A minibinder on an Mrr domain-containing protein, one change at a time

Our target is a Mrr domain-containing protein from Clostridiaceae, annotated as a type IV restriction endonuclease; the chain shown may be one domain of it.

Target sequence: MFRIKKKNTGKQYEELVEYVYKQLSDFSGKKITVERNIKIKGKSGAFHQIDVYYQFEMNGITHKVVIECKDHKQRVEKGMVQSFKGVIDDIGNCSGIFASRNGFQSGAIEYAKYYDIELITGGEVPLLSKVITKKVKIVLPDESVIGQPFWTLMEEDNGEITGTYICVSNKTIGLFISKKCAEEVVQKTGGVVRGVCQRHLKVIIGYAKSFDVNISIILFDTSNGLSVEPKVIEDYFII

Starting binder, 73 residues: MKTFEYTFKPEETSYESDEGTIYVITARLYVRDDDGNEEIYEFRSEDLNPRVAAMVVLFDSSLKAYEINKEYN

Predicted structure:
């Protein structure tokens, strides 16, 4: 029994954001607490109304994330982000995300960047994978990018791809979920980062089988990449 | 600094439910240190879409690898 009002309100946007985070937490297999419209008492003794809240444990540390959602016709101004910064500071030990359907003014963007407040903008609903990626450098595909979840390192010569892969370890081709992670690696190895379309992924699988080259799936960094048999890629990443 | 090698081996089973075929992915994460010692961790997820279940266990295995590296480095 689900009813959607036709009137476009901030409450509808908050409900959609919460729904997407709940779906993504179930997708990840981690039990992540997601709550909306909760009140959190700050250090000052004042209560703060939080639109969306989640937390998880990692490395013995509780990560608390507070999310402010705005569905304004106009872009979010710096003053709104400054107010949110005050809430984050008074709650303490939390990260802030400001989500806006119609985006942010330049002053708000500069302010948020300096104080490490993540901004999510546009007509798209924020994906949990994008949130986690910014904290741990991963990007998980949504349904619109099925068949292109990976990036790889390729050798270049005079600005041209040679067709040779740059290995992330001995005889190992890296398939990176996070483009940013791949870009950080290529700063050390040289070469270029390329997106791996479905046709190219089949080529990589064939190459790995033919030359007995290992494949590693990398979500965070190369030191914790997961070696996989080519069959895993065939079974779960080929459309 | 201690280094580890991680190998990810998923296995798929399924069962029927009122909502359709439920796919169960059980992944073994093999963790080998530079002395040759090996430990095995298991992760499990299920979903109507086996690619979703596979992504969940892949993510959990990667988080475990990250935690192990962080603990020792």
């Amino acid at each position: 029994m689900f009813r959607i009002k036709k009137k476009n309100t901030g409450k509808q946007y908050e409900e959609l954001v919460e729904y997407v985070y709940k779906q993504l937490s179930d997708f990840s297999g981690k039990k992540i607490t997601v709550e909306r419209n909760i009140k959190i008492k700050g250090k000052s003794g004042a209560f703060h109304q939080i639109d969306v809240y989640y937390q998880f444990e990692m490395n013995g540390i509780t990560h608390k994330v507070v999310i402010e959602c705005k569905d304004h016709k106009q872009r979010v101004e710096k003053g709104m982000v400054q107010s949110f910064k005050g809430v984050i500071d008074d709650i303490g030990n939390c990260s802030g995300i400001f989500a806006s359907r119609n985006g942010f003014q330049s002053g708000a963007i500069e302010y948020a960047k300096y104080y490490d407040i993540e901004l999510i903008t546009g007509g798209e609903v924020p994906l949990l994978s994008k949130v986690i990626t910014k904290k741990v450098k991963i990007v998980l595909p949504d349904e619109s990018v099925i068949g292109q979840p990976f990036w790889t390192l390729m050798e270049e010569d005079n600005g041209e791809i040679t067709g040779t892969y740059i290995c992330v370890s001995n005889k190992t081709i890296g398939l990176f979920i996070s483009k940013k992670c791949a870009e950080e690696v290529v700063q050390k190895t040289g070469g270029v980062v390329r997106g791996v379309c479905q046709r190219h992924l089949k080529v990589i699988i064939g190459y790995a089988k033919s030359f007995d080259v290992n494949i590693s799936i990398i979500l965070f960094d190369t030191s914790n990449g997961l070696s996989v048999e080519p069959k895993v890629i065939e079974d779960y990443f080929i459309i | 600094m201690k280094t580890f090698e991680y190998t990810f081996k998923p296995e798929e089973t399924s069962y029927e439910s009122d909502e359709g075929t439920i796919y169960v992915i059980t992944a073994r994460l093999y963790v080998r240190d530079d002395d040759g010692n090996e430990e095995i961790y298991e992760f499990r997820s299920e979903d109507l879409n086996p690619r979703v279940a596979a992504m969940v266990v892949l993510f959990d295995s990667s988080l475990k690898a990250y935690e192990i590296n962080k603990e020792y480095n």

The binder sits on two neighboring parts of the target: a loop running from Leu219 to Val228, and a helix near the end of the chain that carries Val232, Asp235, Tyr236 and Phe237. Much of this surface is greasy or aromatic, with polar groups and exposed backbone among it. The binder meets it with two strands and a long helix. On the first strand, Tyr6 and Phe8 pair backbone to backbone with the target's Ser227. On the helix, Leu58 and Phe59 cover greasy target residues, while Arg51 reaches the backbone of Tyr236. Every structure and every verdict here is computed, and no experiment stands behind them.

The first mutant combines arginine 51 to alanine with leucine 58 to glutamate, both on the binder's helix. It scores far below the incumbent, which stays. Arg51 starts out hydrogen-bonded to the backbone of the target's Tyr236 and resting on its ring; Leu58 sits against Ile217, Leu219 and Leu226. The mutant's placement is too uncertain to read new contacts. A likely reason is that glutamate puts a charge into a greasy pocket, but the alanine may hurt too.

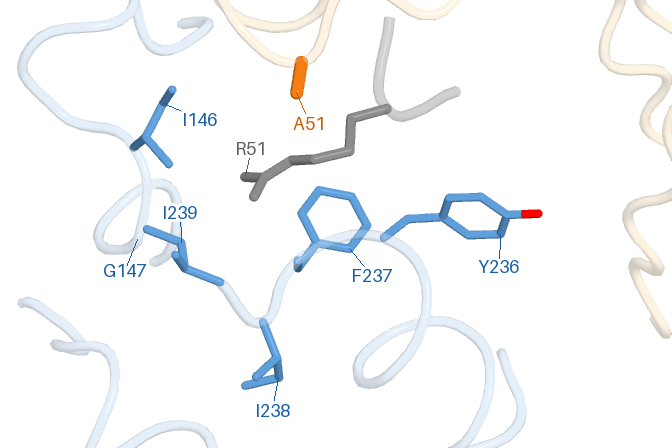
Arginine 51 to alanine near the target's Tyr236 and Ile238, with the variant laid onto the earlier design's pose; the old side chain is gray, the new one orange and the target blue. The close-ups each come from a single predicted structure, whose polar contacts are dashed; some don't hold up in repeat predictions, and the text doesn't count them.

Next, alanine 54 to phenylalanine comes with methionine 55 to arginine, one helical turn along from Arg51. This mutant outperforms the incumbent in silico and takes its place. Ala54 touches only Tyr236, whereas Phe54 reaches Val232, Tyr236 and Phe237. Met55 merely grazes Leu140 and Phe237, and Arg55 holds nothing steadily. The binder settles a little differently: Arg51 also bonds to the backbone of Asp235, while Phe59 gives up Leu219 and Leu63 loses its firm hold on Phe220. The larger aromatic surface at 54 probably helps, though the two changes are not separated.

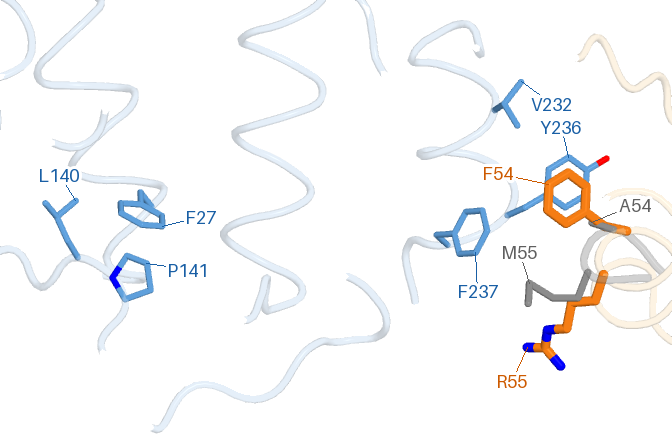
Alanine 54 to phenylalanine and methionine 55 to arginine, near the target's Val232, Tyr236, Phe237 and Leu140.

Now leucine 63 to tyrosine and tyrosine 66 to histidine, toward the far end of the helix. The calculation sees essentially no difference, and the incumbent stays. Residue 63 only brushes the target's Phe220, as leucine or as tyrosine. Tyr66 rests properly on Phe220, while His66 makes light contact with Phe220 and Asn224. The contacts don't show why that loosening costs nothing.

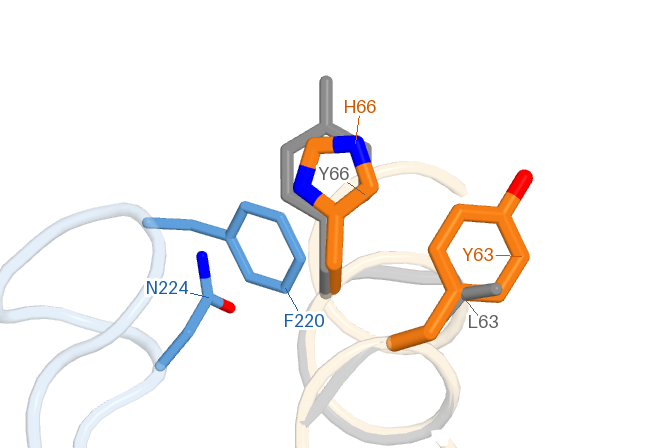
Leucine 63 to tyrosine and tyrosine 66 to histidine, beside the target's Phe220 and Asn224.

The next mutant carries leucine 58 to valine and alanine 65 to leucine. It is strongly disfavored by the calculation, so the incumbent holds. Leu58 covers Ile217 and Leu219; Val58 keeps Ile217 but trades Leu219 for Leu226. Leu65 keeps Ala65's contact with Asn224 and adds Leu226. Yet as the binder moves, Tyr6 loses both Leu226 and its backbone pairing with Ser227, and Arg51 loses the Asp235 backbone. Perhaps the altered bulk on the helix pushes the strand away; which change does so is unclear.

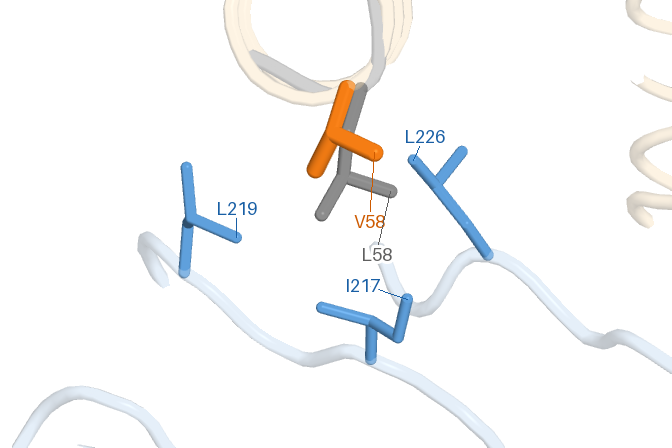
Leucine 58 to valine near the target's Ile217, Leu219 and Leu226, with the old binder laid onto the new pose.

We turn to the strands: threonine 7 to leucine and isoleucine 25 to glutamate. The predicted effect is strongly negative, and the incumbent remains. Thr7 only skims the target's Ser227, but Ile25 lies against the ring of Tyr236. No trustworthy placement emerges for the mutant. Swapping a greasy side chain for a charged one against that ring is a plausible cause, with leucine 7 not excluded.

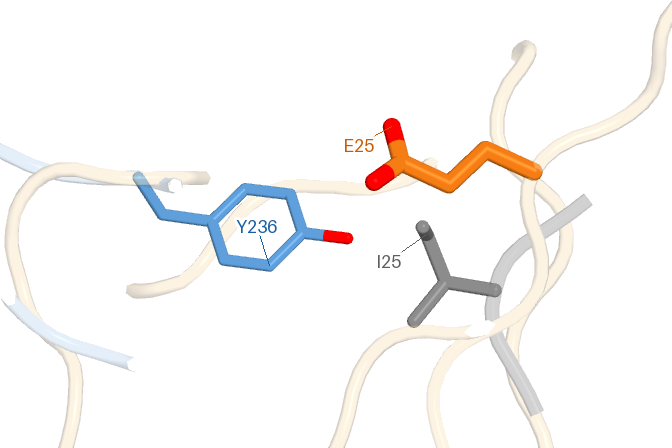
Isoleucine 25 to glutamate beside the target's Tyr236, with the variant laid onto the earlier design's pose.

Here phenylalanine 8 to alanine joins alanine 65 to leucine, the latter seen before in other company. This mutant is expected to be a much weaker binder than the incumbent, which we keep. Phe8 covers the target's Leu226 and Val228, and its backbone pairs with Ser227. Ala65 touches Asn224. The modelled complex is too uncertain to follow either contact. Alanine removes most of the greasy surface at 8, which may be the larger loss.

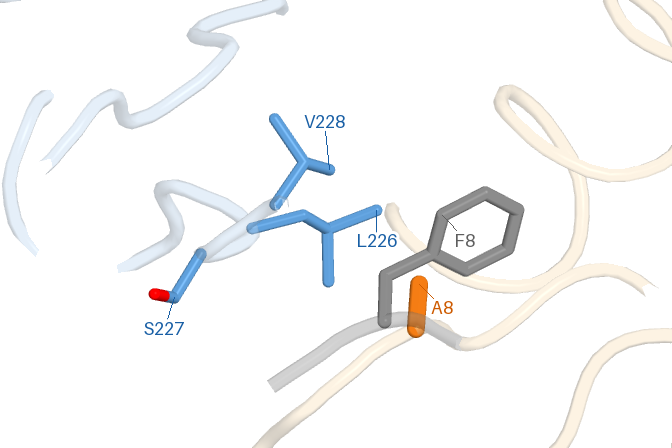
Phenylalanine 8 to alanine, near the target's Leu226, Ser227 and Val228.

Back on the helix, we pair arginine 51 to methionine with phenylalanine 54 to tryptophan. It underperforms in silico by a wide margin, and the incumbent stays. Arg51 bonds to the backbone of Asp235, Tyr236 and Ile238; Met51 rests on Ile146 instead. Trp54 keeps Tyr236 and Phe237 but drops Val232. Nearby, Glu12 loses its hydrogen bond to Tyr236, and Ile25 its contact there. Methionine cannot replace arginine's polar reach, a likely part of the loss.

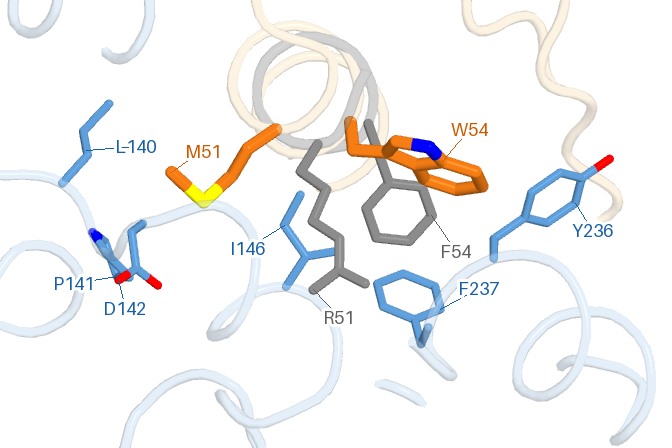
Arginine 51 to methionine and phenylalanine 54 to tryptophan, near the target's Ile146, Tyr236 and Phe237, with the old binder laid onto the new pose.

The following mutant has leucine 58 to methionine and alanine 65 to proline. It scores far below the incumbent, so nothing is carried forward. Met58 keeps the target's Ile217 but exchanges Leu219 for Phe237, and Pro65 still touches Asn224. Elsewhere Tyr6 loses Leu226, Arg51 loses the Asp235 backbone and Ser62 loses Phe220. Proline fits poorly inside a helix, which may explain some of this, but methionine's share is unknown.

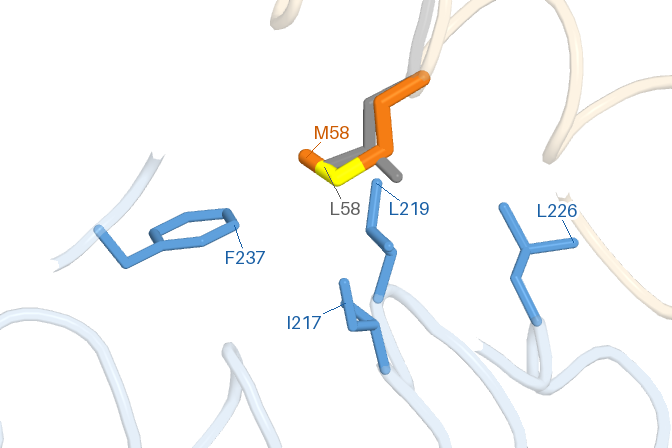
Leucine 58 to methionine, near the target's Ile217, Leu219, Leu226 and Phe237.

Next come leucine 29 to arginine, on the second strand, and serine 62 to isoleucine, on the helix. The calculation disfavors the pair heavily, and the incumbent survives. Residue 29 skims the target's Leu226 either way. Ile62 keeps Ser62's contacts with Leu219 and Phe220 and even adds Leu226. But Tyr6 comes away from Asn224 and Leu226, and Arg51 from the backbone of Asp235. Those losses may outweigh the local gain, though the contacts don't say which change causes them.

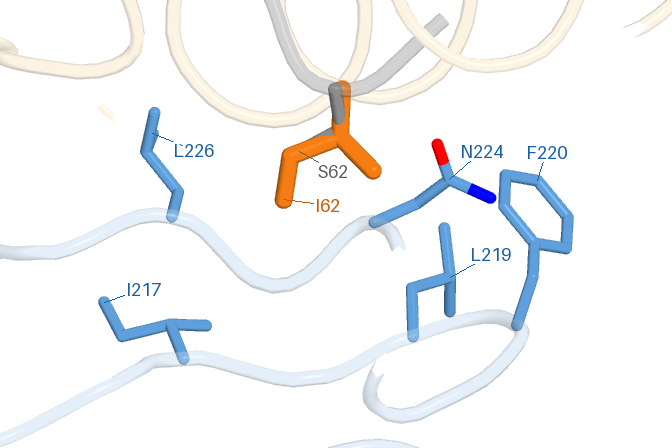
Serine 62 to isoleucine, among the target's Leu219, Phe220 and Leu226.

Leucine 58 to glutamate returns, now with phenylalanine 59 to methionine. Again the predicted effect is strongly negative, and the incumbent is unchanged. Leu58 sits on Ile217 and Leu219, and Phe59 on Phe220, all greasy target residues. The mutant's placement can't be trusted. Charge at 58 is again the simplest suspect, while the loss of an aromatic ring at 59 may contribute.

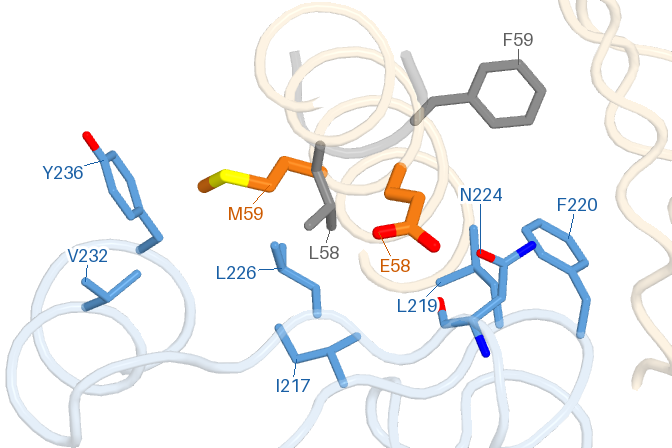
Leucine 58 to glutamate and phenylalanine 59 to methionine, near the target's Ile217, Leu219 and Phe220.

Consider glutamate 12 to valine, on the first strand, with tyrosine 66 to asparagine, on the helix. This one scores below the incumbent, clearly but not drastically, and is dropped. Glu12 hydrogen-bonds to the target's Tyr236; Val12 just grazes it. Asn66 stays against Phe220 and gains a hydrogen bond to Asn224. Meanwhile Leu58 loses Leu219 and Phe59 loses Phe220. Valine cannot make a side-chain hydrogen bond, so that loss may matter more than the bond gained.

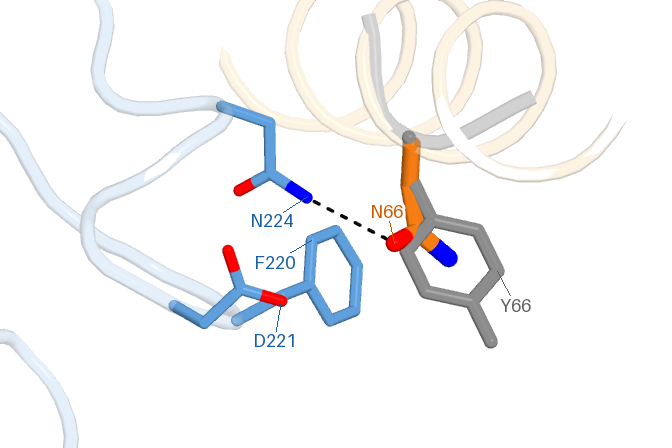
Tyrosine 66 to asparagine, near the target's Phe220 and Asn224.

Positions 51 and 54 change together again: arginine 51 to tryptophan, phenylalanine 54 to glutamine. It is expected to be a far weaker binder, and the incumbent stays. The binder lands in a different arrangement altogether. Trp51 finds no lasting partner, and Gln54 only skims the target's Phe220 and Asn224, far from the contacts Phe54 makes with Val232, Tyr236 and Phe237. Losing both arginine's charge and phenylalanine's greasy ring probably removes what anchors this end.

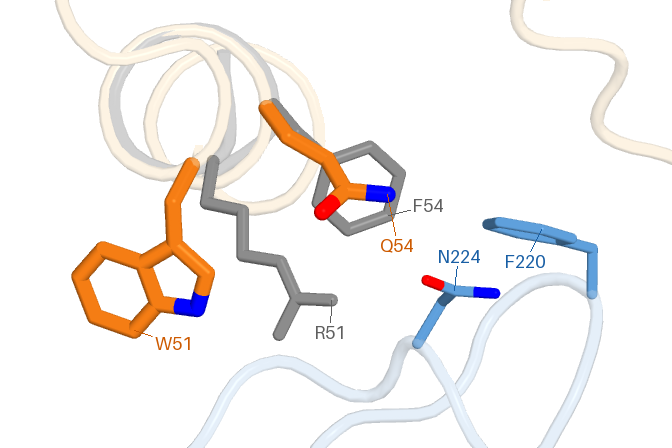
Arginine 51 to tryptophan and phenylalanine 54 to glutamine, near the target's Phe220 and Asn224, with the old binder laid onto the new pose.

Another pair: phenylalanine 8 to aspartate and phenylalanine 59 to valine. The mutant falls far short of the incumbent in silico. Phe8 lies against the target's Leu226 and Val228, and Phe59 against Phe220. Once more the model commits to no clear placement. A negative charge at 8 suits greasy neighbors badly, a likely contributor, but valine 59 is not cleared.

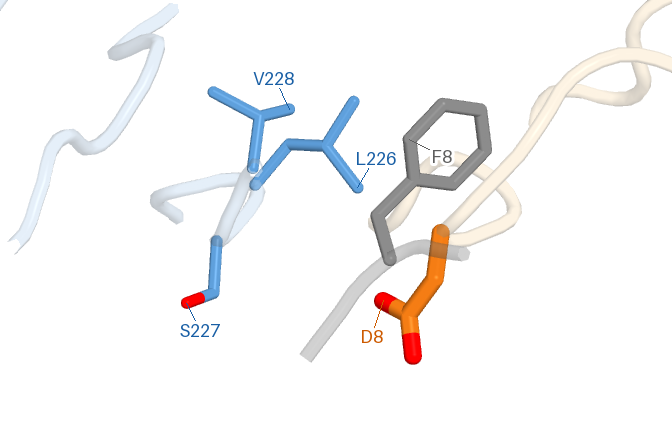
Phenylalanine 8 to aspartate, near the target's Leu226, Ser227 and Val228.

Now serine 62 to leucine and leucine 63 to phenylalanine, side by side on the helix. The calculation favors this mutant, which becomes the new incumbent. Leu62 covers Leu219 and Leu226, giving up Ser62's contact with Phe220. Phe63, where leucine only grazed Phe220, now rests on Val20, Ser129 and Phe220. The binder resettles: Phe59 swaps Phe220 for Leu219, and Leu58 lets go of Leu219. More greasy surface likely helps, but the pair shares the credit.

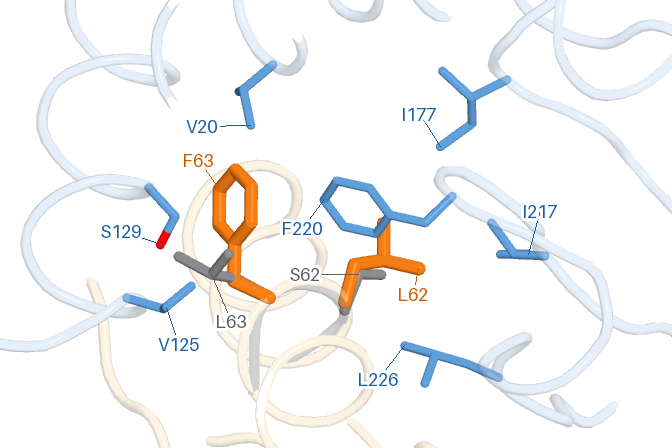
Serine 62 to leucine and leucine 63 to phenylalanine, near the target's Val20, Ser129, Phe220 and Leu226, with the old binder laid onto the new pose.

Then arginine 51 to tyrosine, with lysine 64 to valine. It scores below the incumbent, a plain step down, and is not kept. Arg51 bonds to the backbone of Asp235 and Ile238 and rests on Tyr236; Tyr51 keeps only the Tyr236 contact. Residue 64 touches nothing steadily before or after. Asn69 also loses its bond to the backbone of Ser223. The missing backbone bonds at 51 are the likeliest reason, though valine 64 is not ruled out.

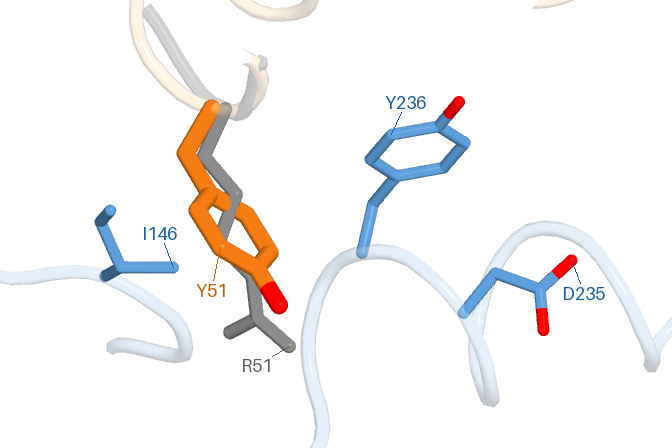
Arginine 51 to tyrosine, near the target's Asp235, Tyr236 and Ile146, with the old binder laid onto the new pose.

So the best design is the incumbent carrying phenylalanine 54, arginine 55, leucine 62 and phenylalanine 63, and it is predicted to be far better than the start.

Best binder: MKTFEYTFKPEETSYESDEGTIYVITARLYVRDDDGNEEIYEFRSEDLNPRVAFRVVLFDSLFKAYEINKEYN

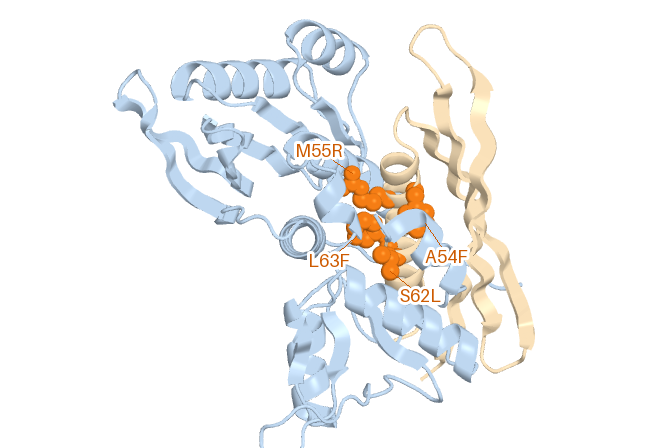
The whole complex, target in pale blue and binder in pale orange, with the side chains that differ from the start shown as orange spheres.

What does this target want from a binder? The predictions favor a greasy, partly aromatic helix face: phenylalanine at 54 for Val232, Tyr236 and Phe237, leucine at 58 for Ile217, and phenylalanine at 59 for Leu219. Leucine 62 with phenylalanine 63 extends that face, as a pair; isoleucine at 62 fares badly, but alongside arginine 29. They favor arginine at 51, where alanine, methionine, tryptophan and tyrosine all lose, each with a partner change. On the strands, they favor phenylalanine at 8 and isoleucine at 25, and probably glutamate at 12 for its bond to Tyr236. Position 65 seems best left as alanine, since leucine and proline both appear only in losing pairs. Position 66 looks more forgiving: histidine costs nothing in its pair, while asparagine appears in a weaker one. Above all, the predictions advise against charge at 8, 25 and 58, where the target offers greasy or aromatic surface, and against judging a change by its local contacts alone: several mutants gain a contact on the helix while losing the strand's grip on the loop.